Substitutions in a minibinder against 2-dehydro-3-deoxygalactonokinase

The target is 2-dehydro-3-deoxygalactonokinase from Gammaproteobacteria.

Target sequence: MKIACLGWGSLIWKSGPLPVAGEWQTDGPSLPVEFSRVSDGGELATAICMNAPAVPVLWAWLDAETLSVACQALREREGIPEERCDGIGSLLIAGRPTGLLSEWAVERGIEAVIWTGLPPRSASLEGRVPTVDEAIVYLDSLSGEARQHARDYIGQVPEQIDTPYRRVIKDVLGW

Starting binder sequence: HLSKRKKELVKKAFEIIDELVEEYPDIDEEEVDDFKDQIHEYLGDELEADDIKQYFMFRVLMLKLSTGAYQ

Every structure and binding outcome described here comes from computational prediction, and none from measurement.

1. Binder Phe58 to Tyr, in helix 3, is predicted to bind more tightly than the starting design. The ring still lies against target Ile48, Pro119 and Pro120, leaves Leu118, and adds a hydrogen bond to the Gly117 backbone. The hydroxyl probably helps by anchoring a ring that keeps most of its nonpolar packing, although contacts around target Leu125 and Glu126 also rearrange. This variant becomes the running best.

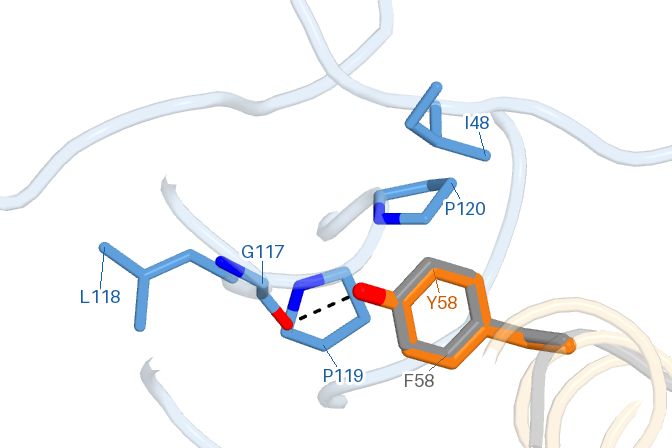
Binder Phe58 to Tyr, with the old side chain in gray, the new in orange, and target Ile48 and Gly117 through Pro120 in blue. Dashes in these pictures mark polar contacts in a single prediction; the text follows the consensus of the predictions, so the two can differ.

2. Binder Leu65 to Gly, Ser66 to Thr and Tyr70 to His together make predicted binding far weaker. In the running best, Leu65 rests on target Trp115, Ser66 hydrogen-bonds to the target Ser90 backbone, and the loop residue Tyr70 lies against target Leu31 and Leu100. The variant cannot be placed reliably on the target. Glycine removes a hydrophobic side chain and tends to destabilize helices, but no single substitution can be blamed.

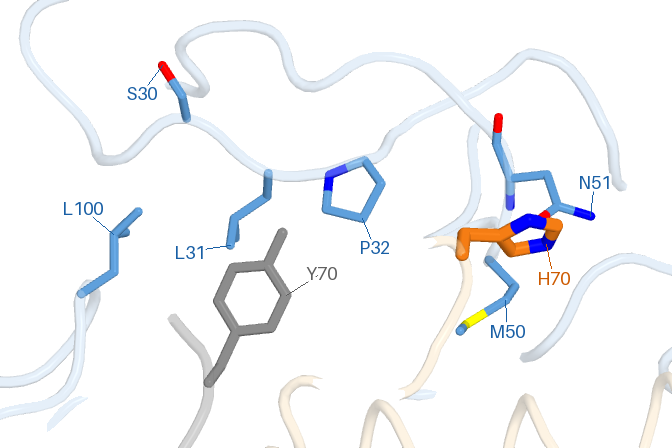
Binder Tyr70 to His, with the variant laid onto the earlier pose near target Leu31, Pro32, Met50 and Leu100.

3. With binder Arg59 to Lys, in helix 3, predicted affinity is lower. Arginine only grazes target Asp86, whereas lysine forms a salt bridge with it. Elsewhere some contacts appear, but binder Phe14 loses target Glu126, and binder Leu47 and Asp51 lose target Leu125. The charge pair may not repay that lost packing, and Arg59 stays.

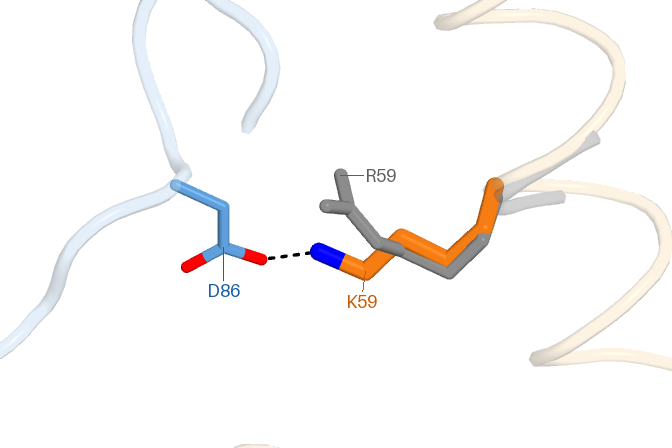
Binder Arg59 to Lys beside target Asp86.

4. Binder Met62 to Trp, in helix 3, gives a poorer predicted binder. Methionine touches target Ile48, while tryptophan instead lies against Asp86 and hydrogen-bonds to its backbone. Binder Tyr58 also bonds to target Asp86 but leaves Pro120, and binder Ser66 loses its bond to target Ser90. The bulky indole appears to fit only by disturbing its neighbours.

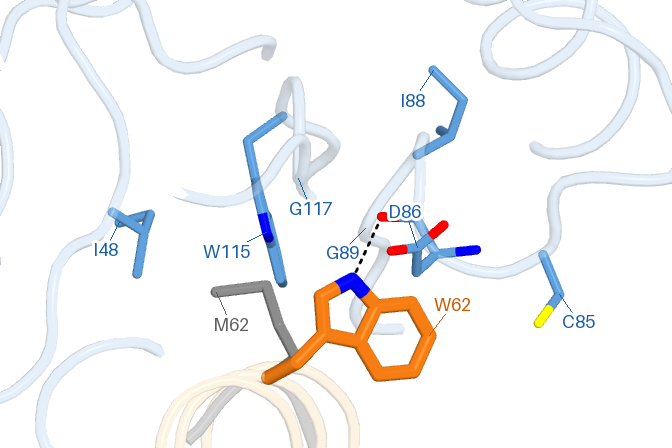
Binder Met62 to Trp among target Ile48, Asp86, Trp115 and Gly117.

5. Binder Asp51 to Glu, in helix 3, leaves predicted binding about the same. The longer acid keeps its contact with target Leu125 but gives up the packing and salt bridge with Arg128. This suggests that the bridge contributes little, as is common for charge pairs that compete with water. The running best retains Asp51.

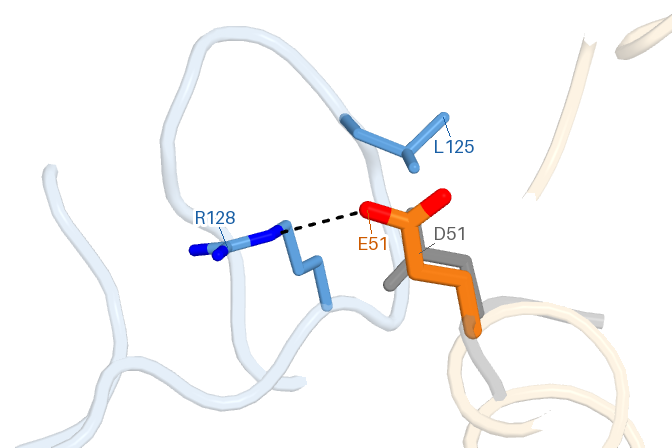
Binder Asp51 to Glu with target Leu125 and Arg128.

6. When binder Gln54 to Leu, Arg59 to His and Ser66 to Glu are combined in helix 3, the modelled interface deteriorates sharply. Leu54 still touches target Val129 but cannot make glutamine's hydrogen bond to its backbone. His59 has no consistent partner, and Glu66 exchanges the bond to target Ser90 for packing against Gly89 and Trp115. Lost polar contacts are a plausible cause, though this trial cannot separate the substitutions.

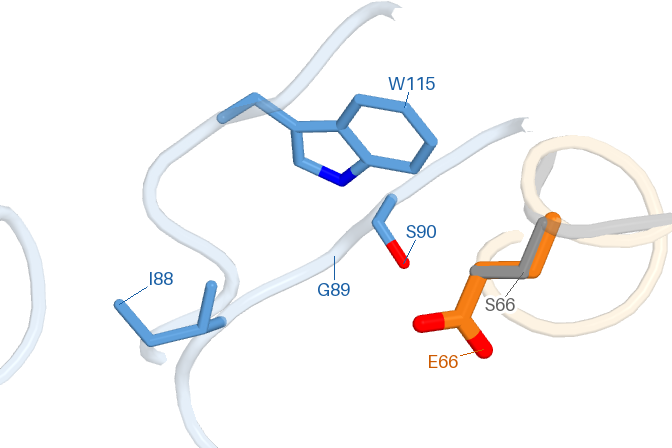
Binder Ser66 to Glu near target Gly89, Ser90 and Trp115.

7. Binder Leu65 to Val, late in helix 3, is predicted to bind more weakly. Valine still meets target Trp115, but among other shifts binder Tyr70 loses its packing against target Leu100. The shorter, beta-branched side chain may fill the site less well and is less suited to a helix. Leu65 is kept.

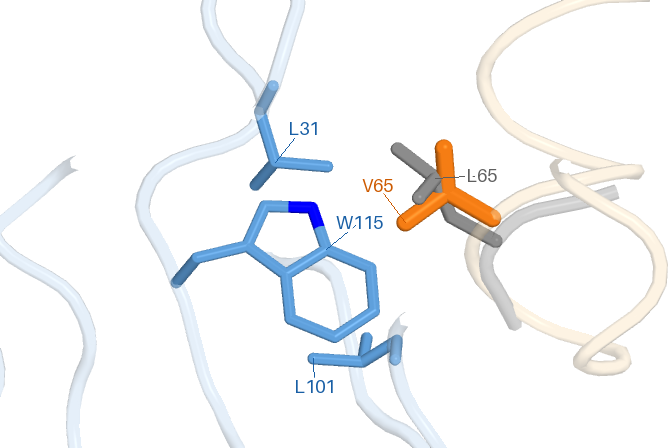
Binder Leu65 to Val with target Leu31, Leu101 and Trp115.

8. Binder Leu65 to Tyr makes predicted affinity much lower. Tyrosine reaches beyond target Trp115 to Leu31 and Ile48, but binder Leu61 loses target Ile48, and binder Tyr70 no longer lies against target Leu31 and Leu100. The larger ring seems to gain its contacts at its neighbours' expense. Taken with valine, this points to a site that suits leucine's size and shape.

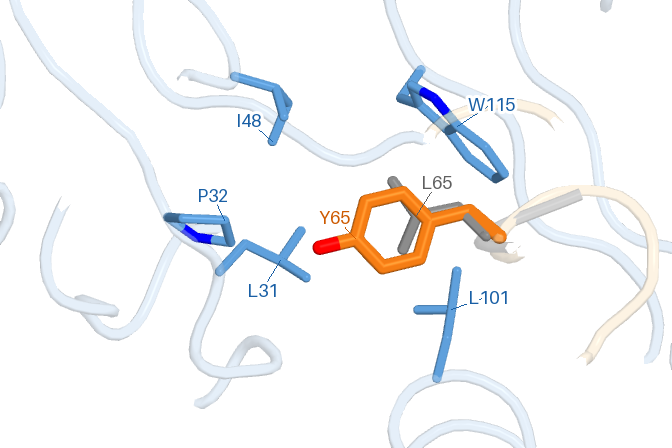
Binder Leu65 to Tyr among target Leu31, Pro32, Ile48 and Trp115.

9. With binder Met62 to Gln, predicted binding is stronger. In place of methionine's contact with target Ile48, glutamine hydrogen-bonds to Trp115 and the Gly117 backbone, and also rests against Gly117. Binder Tyr58 leaves target Ile48, packs against Gly117 and Leu118, and bonds to the Asp86 backbone. An amide of roughly methionine's size probably satisfies polar groups here without the bulk of tryptophan. Gln62 joins Tyr58 in the running best.

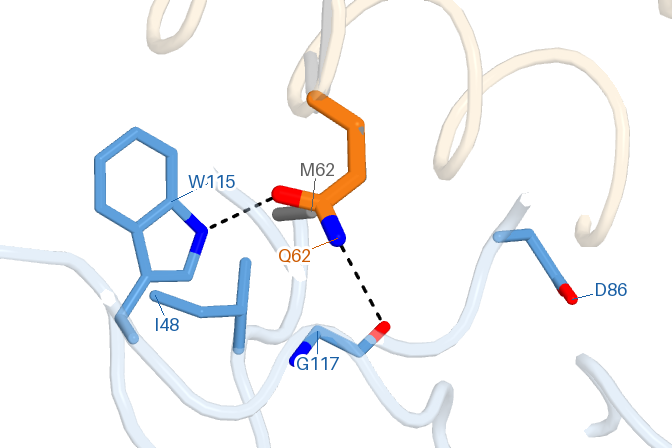
Binder Met62 to Gln with target Ile48, Asp86, Trp115 and Gly117.

10. Binder Phe14 to Met, Gly68 to Leu and Tyr70 to Ala yield a far poorer predicted binder. Met14, in helix 1, preserves the contact with target Glu126, and Leu68, in the terminal loop, reaches target Pro32. Tyr70 packs against target Leu31, Pro32 and Leu100 and shares a backbone-to-backbone hydrogen bond with Leu100, whereas alanine only brushes Leu100. Removal of the ring is a likely cause, but it is not isolated here.

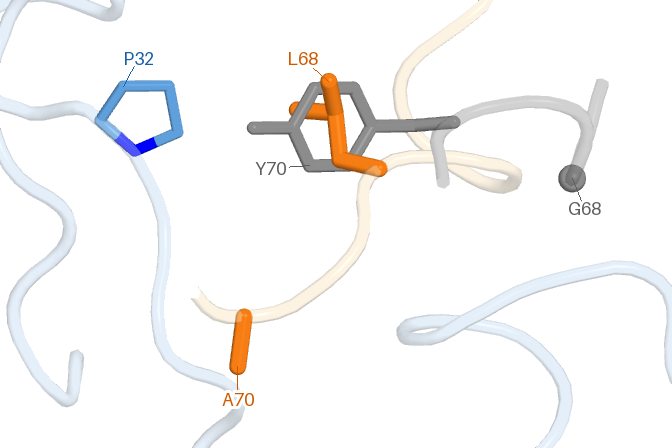
Binder Tyr70 to Ala and Gly68 to Leu near target Pro32, with the old binder laid onto the new pose.

11. Binder Tyr70 to Lys, on its own, is predicted to bind far more weakly. No dependable bound arrangement emerges, so lysine's contacts cannot be described. A flexible, charged chain is presumably a poor replacement for an aromatic ring on the nonpolar patch of target Leu31, Pro32 and Leu100. The ring may also hold the loop in position for its backbone hydrogen bond.

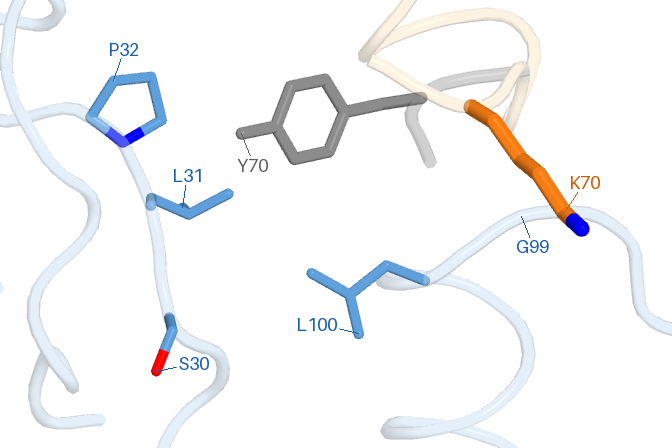
Binder Tyr70 to Lys with target Leu31, Pro32 and Leu100.

12. Binder Asp18 to Val, in helix 1, lowers predicted affinity. Valine settles against target Cys85, which aspartate scarcely reaches. Binder Tyr58 meanwhile returns to target Ile48, losing its bond to the Asp86 backbone and its packing against Gly117 and Leu118. The new peripheral contact may therefore undo part of the arrangement that accompanies Gln62. The running best is unchanged.

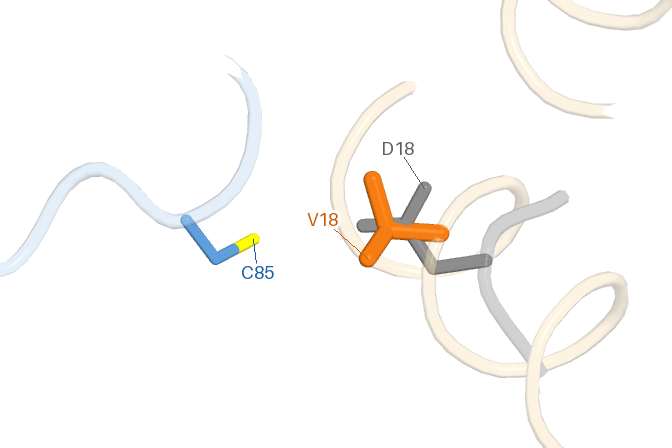
Binder Asp18 to Val beside target Cys85.

13. Binder Ser66 to Glu, now alone, leaves predicted affinity essentially unchanged. The hydrogen bond to the target Ser90 backbone again gives way to packing against Gly89 and Trp115, so that bond appears replaceable. The loss in trial 6 more likely involves binder position 54 or 59, although the surrounding design differs. Ser66 is retained.

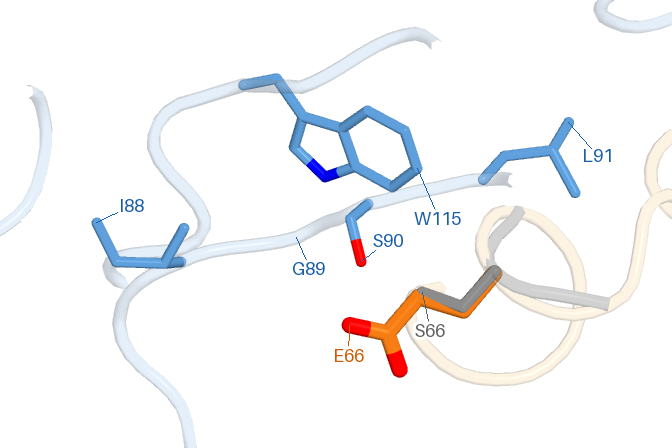
Binder Ser66 to Glu with target Gly89, Ser90, Leu91 and Trp115.

14. With binder Leu2 to Met, Asp18 to Gln and Arg59 to Phe, predicted binding is much weaker. Binder residue 2, in the opening loop, shifts from target Ser124 to Leu125, and Gln18 only skims target Cys85 and Asp86. Phe59 hardly meets target Asp86, against which arginine packs in the running best. Removing a positive charge beside that acid may be costly, but these modest contact changes do not explain so large a loss.

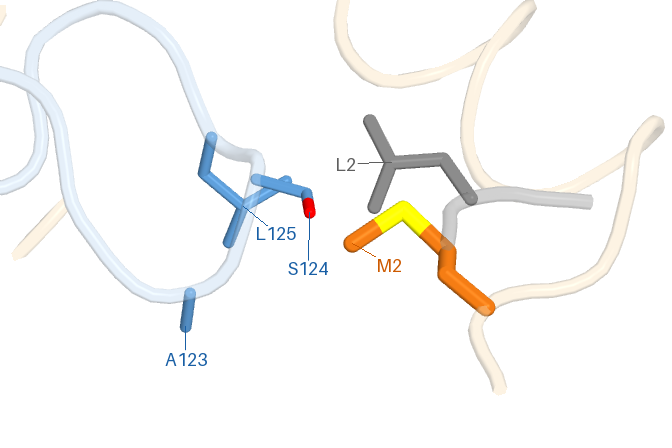
Binder Leu2 to Met near target Ala123, Ser124 and Leu125.

15. Binder Lys12 to Glu, in helix 1, makes no appreciable difference to predicted binding. Neither side chain keeps a contact with the target, which probably explains why the charge reversal is tolerated. The substitution is not carried forward.

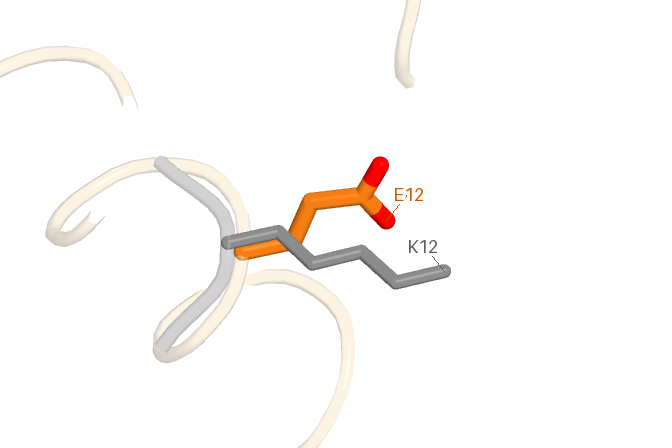
Binder Lys12 to Glu, with no target residue near enough to be drawn.

16. When binder Phe14 to Tyr, Tyr55 to Met and Arg59 to Lys are made together, the modelled interface improves. Tyr14 stays against target Glu126 and adds a hydrogen bond to its backbone. Binder residue 55, in helix 3, trades a hydrogen bond with target Asp86 for hydrophobic packing against Leu125, while binder Lys59 forms a salt bridge with that aspartate. Lysine alone is unfavorable in trial 3, so its value may depend on its neighbours, perhaps on Met55 leaving the acid free. No substitution can be credited separately, and all three enter the running best.

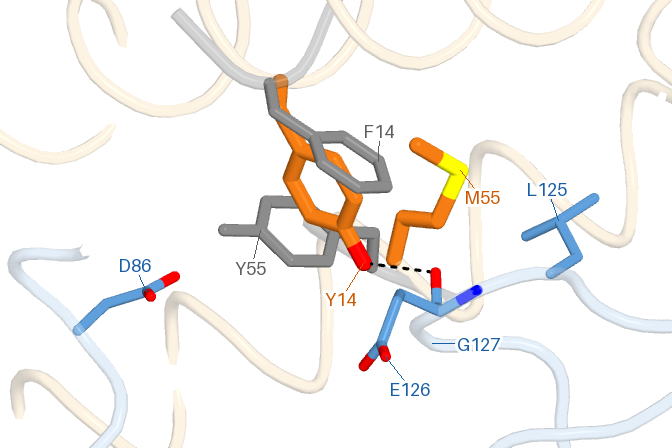
Binder Tyr55 to Met and Phe14 to Tyr with target Asp86, Leu125, Glu126 and Gly127.

17. Binder Met55 to His, Ser66 to Ile and Thr67 to Phe, all in helix 3, make predicted affinity far lower. In the running best, Met55 lies against target Leu125, while binder Ser66 and Thr67 make only glancing contact around target Leu91. The variant has no reliable placement, so contacts cannot explain the result. Lost methionine packing and crowding at the helix end are both possible, and the substitutions are discarded.

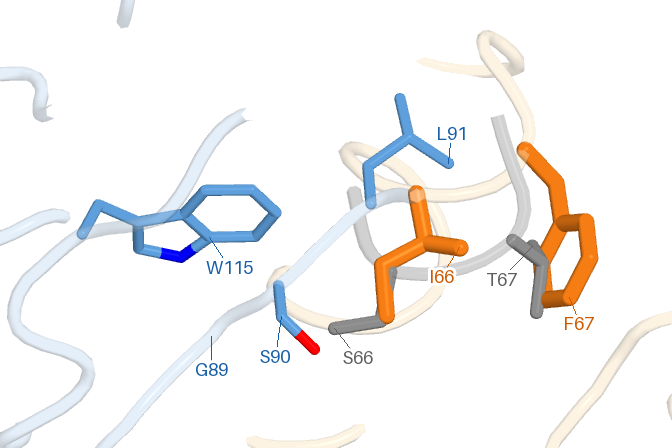
Binder Ser66 to Ile and Thr67 to Phe near target Gly89, Ser90, Leu91 and Trp115.

The overall best design comes from trial 16 and is predicted to bind far more tightly than the start, with a confidently modelled interface. It carries Phe14 to Tyr, Tyr55 to Met, Phe58 to Tyr, Arg59 to Lys and Met62 to Gln.

Final binder sequence: HLSKRKKELVKKAYEIIDELVEEYPDIDEEEVDDFKDQIHEYLGDELEADDIKQMFMYKVLQLKLSTGAYQ

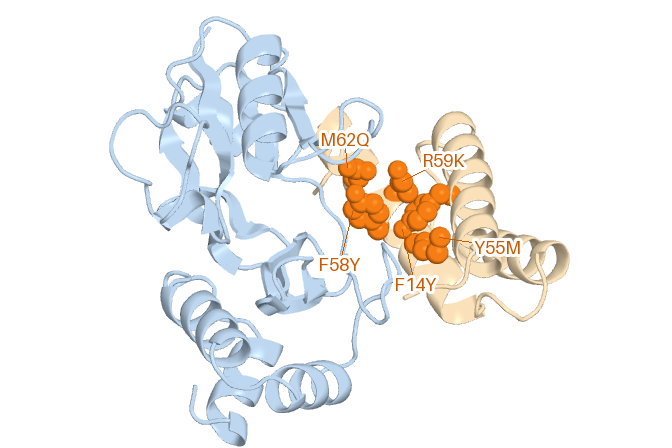
The whole final complex, with the target in pale blue, the binder in pale orange, and side chains that differ from the start as orange spheres.

The predictions favor a binder that covers the target's nonpolar surface with helix 3 and the loop after it. Binder Met57, Leu61 and Leu65 together cover target Pro32, Ile48, Met50 and Trp115, and binder Tyr70 lies against target Leu31, Pro32 and Leu100. Single substitutions support keeping a medium-sized aliphatic leucine at position 65 and the aromatic tyrosine at position 70.

They also favor side chains able to hydrogen-bond to the target backbone, as binder Tyr58 does with target Gly117. Binder Tyr14 and Gln54 do the same with target Glu126 and Val129, though neither is tested alone. At binder position 62, a slender, polar glutamine is preferred, even though its contacts from trial 9 are not evident in the final model. Binder Met55 against target Leu125 and binder Lys59 against target Asp86 are supported only in combination with Tyr14.

The predictions disfavor removing the ring at binder position 70, shrinking or enlarging Leu65, and placing tryptophan at 62 or valine at 18. They also weigh against adding a salt bridge or a packing contact where doing so disturbs the fit of the rest of the interface.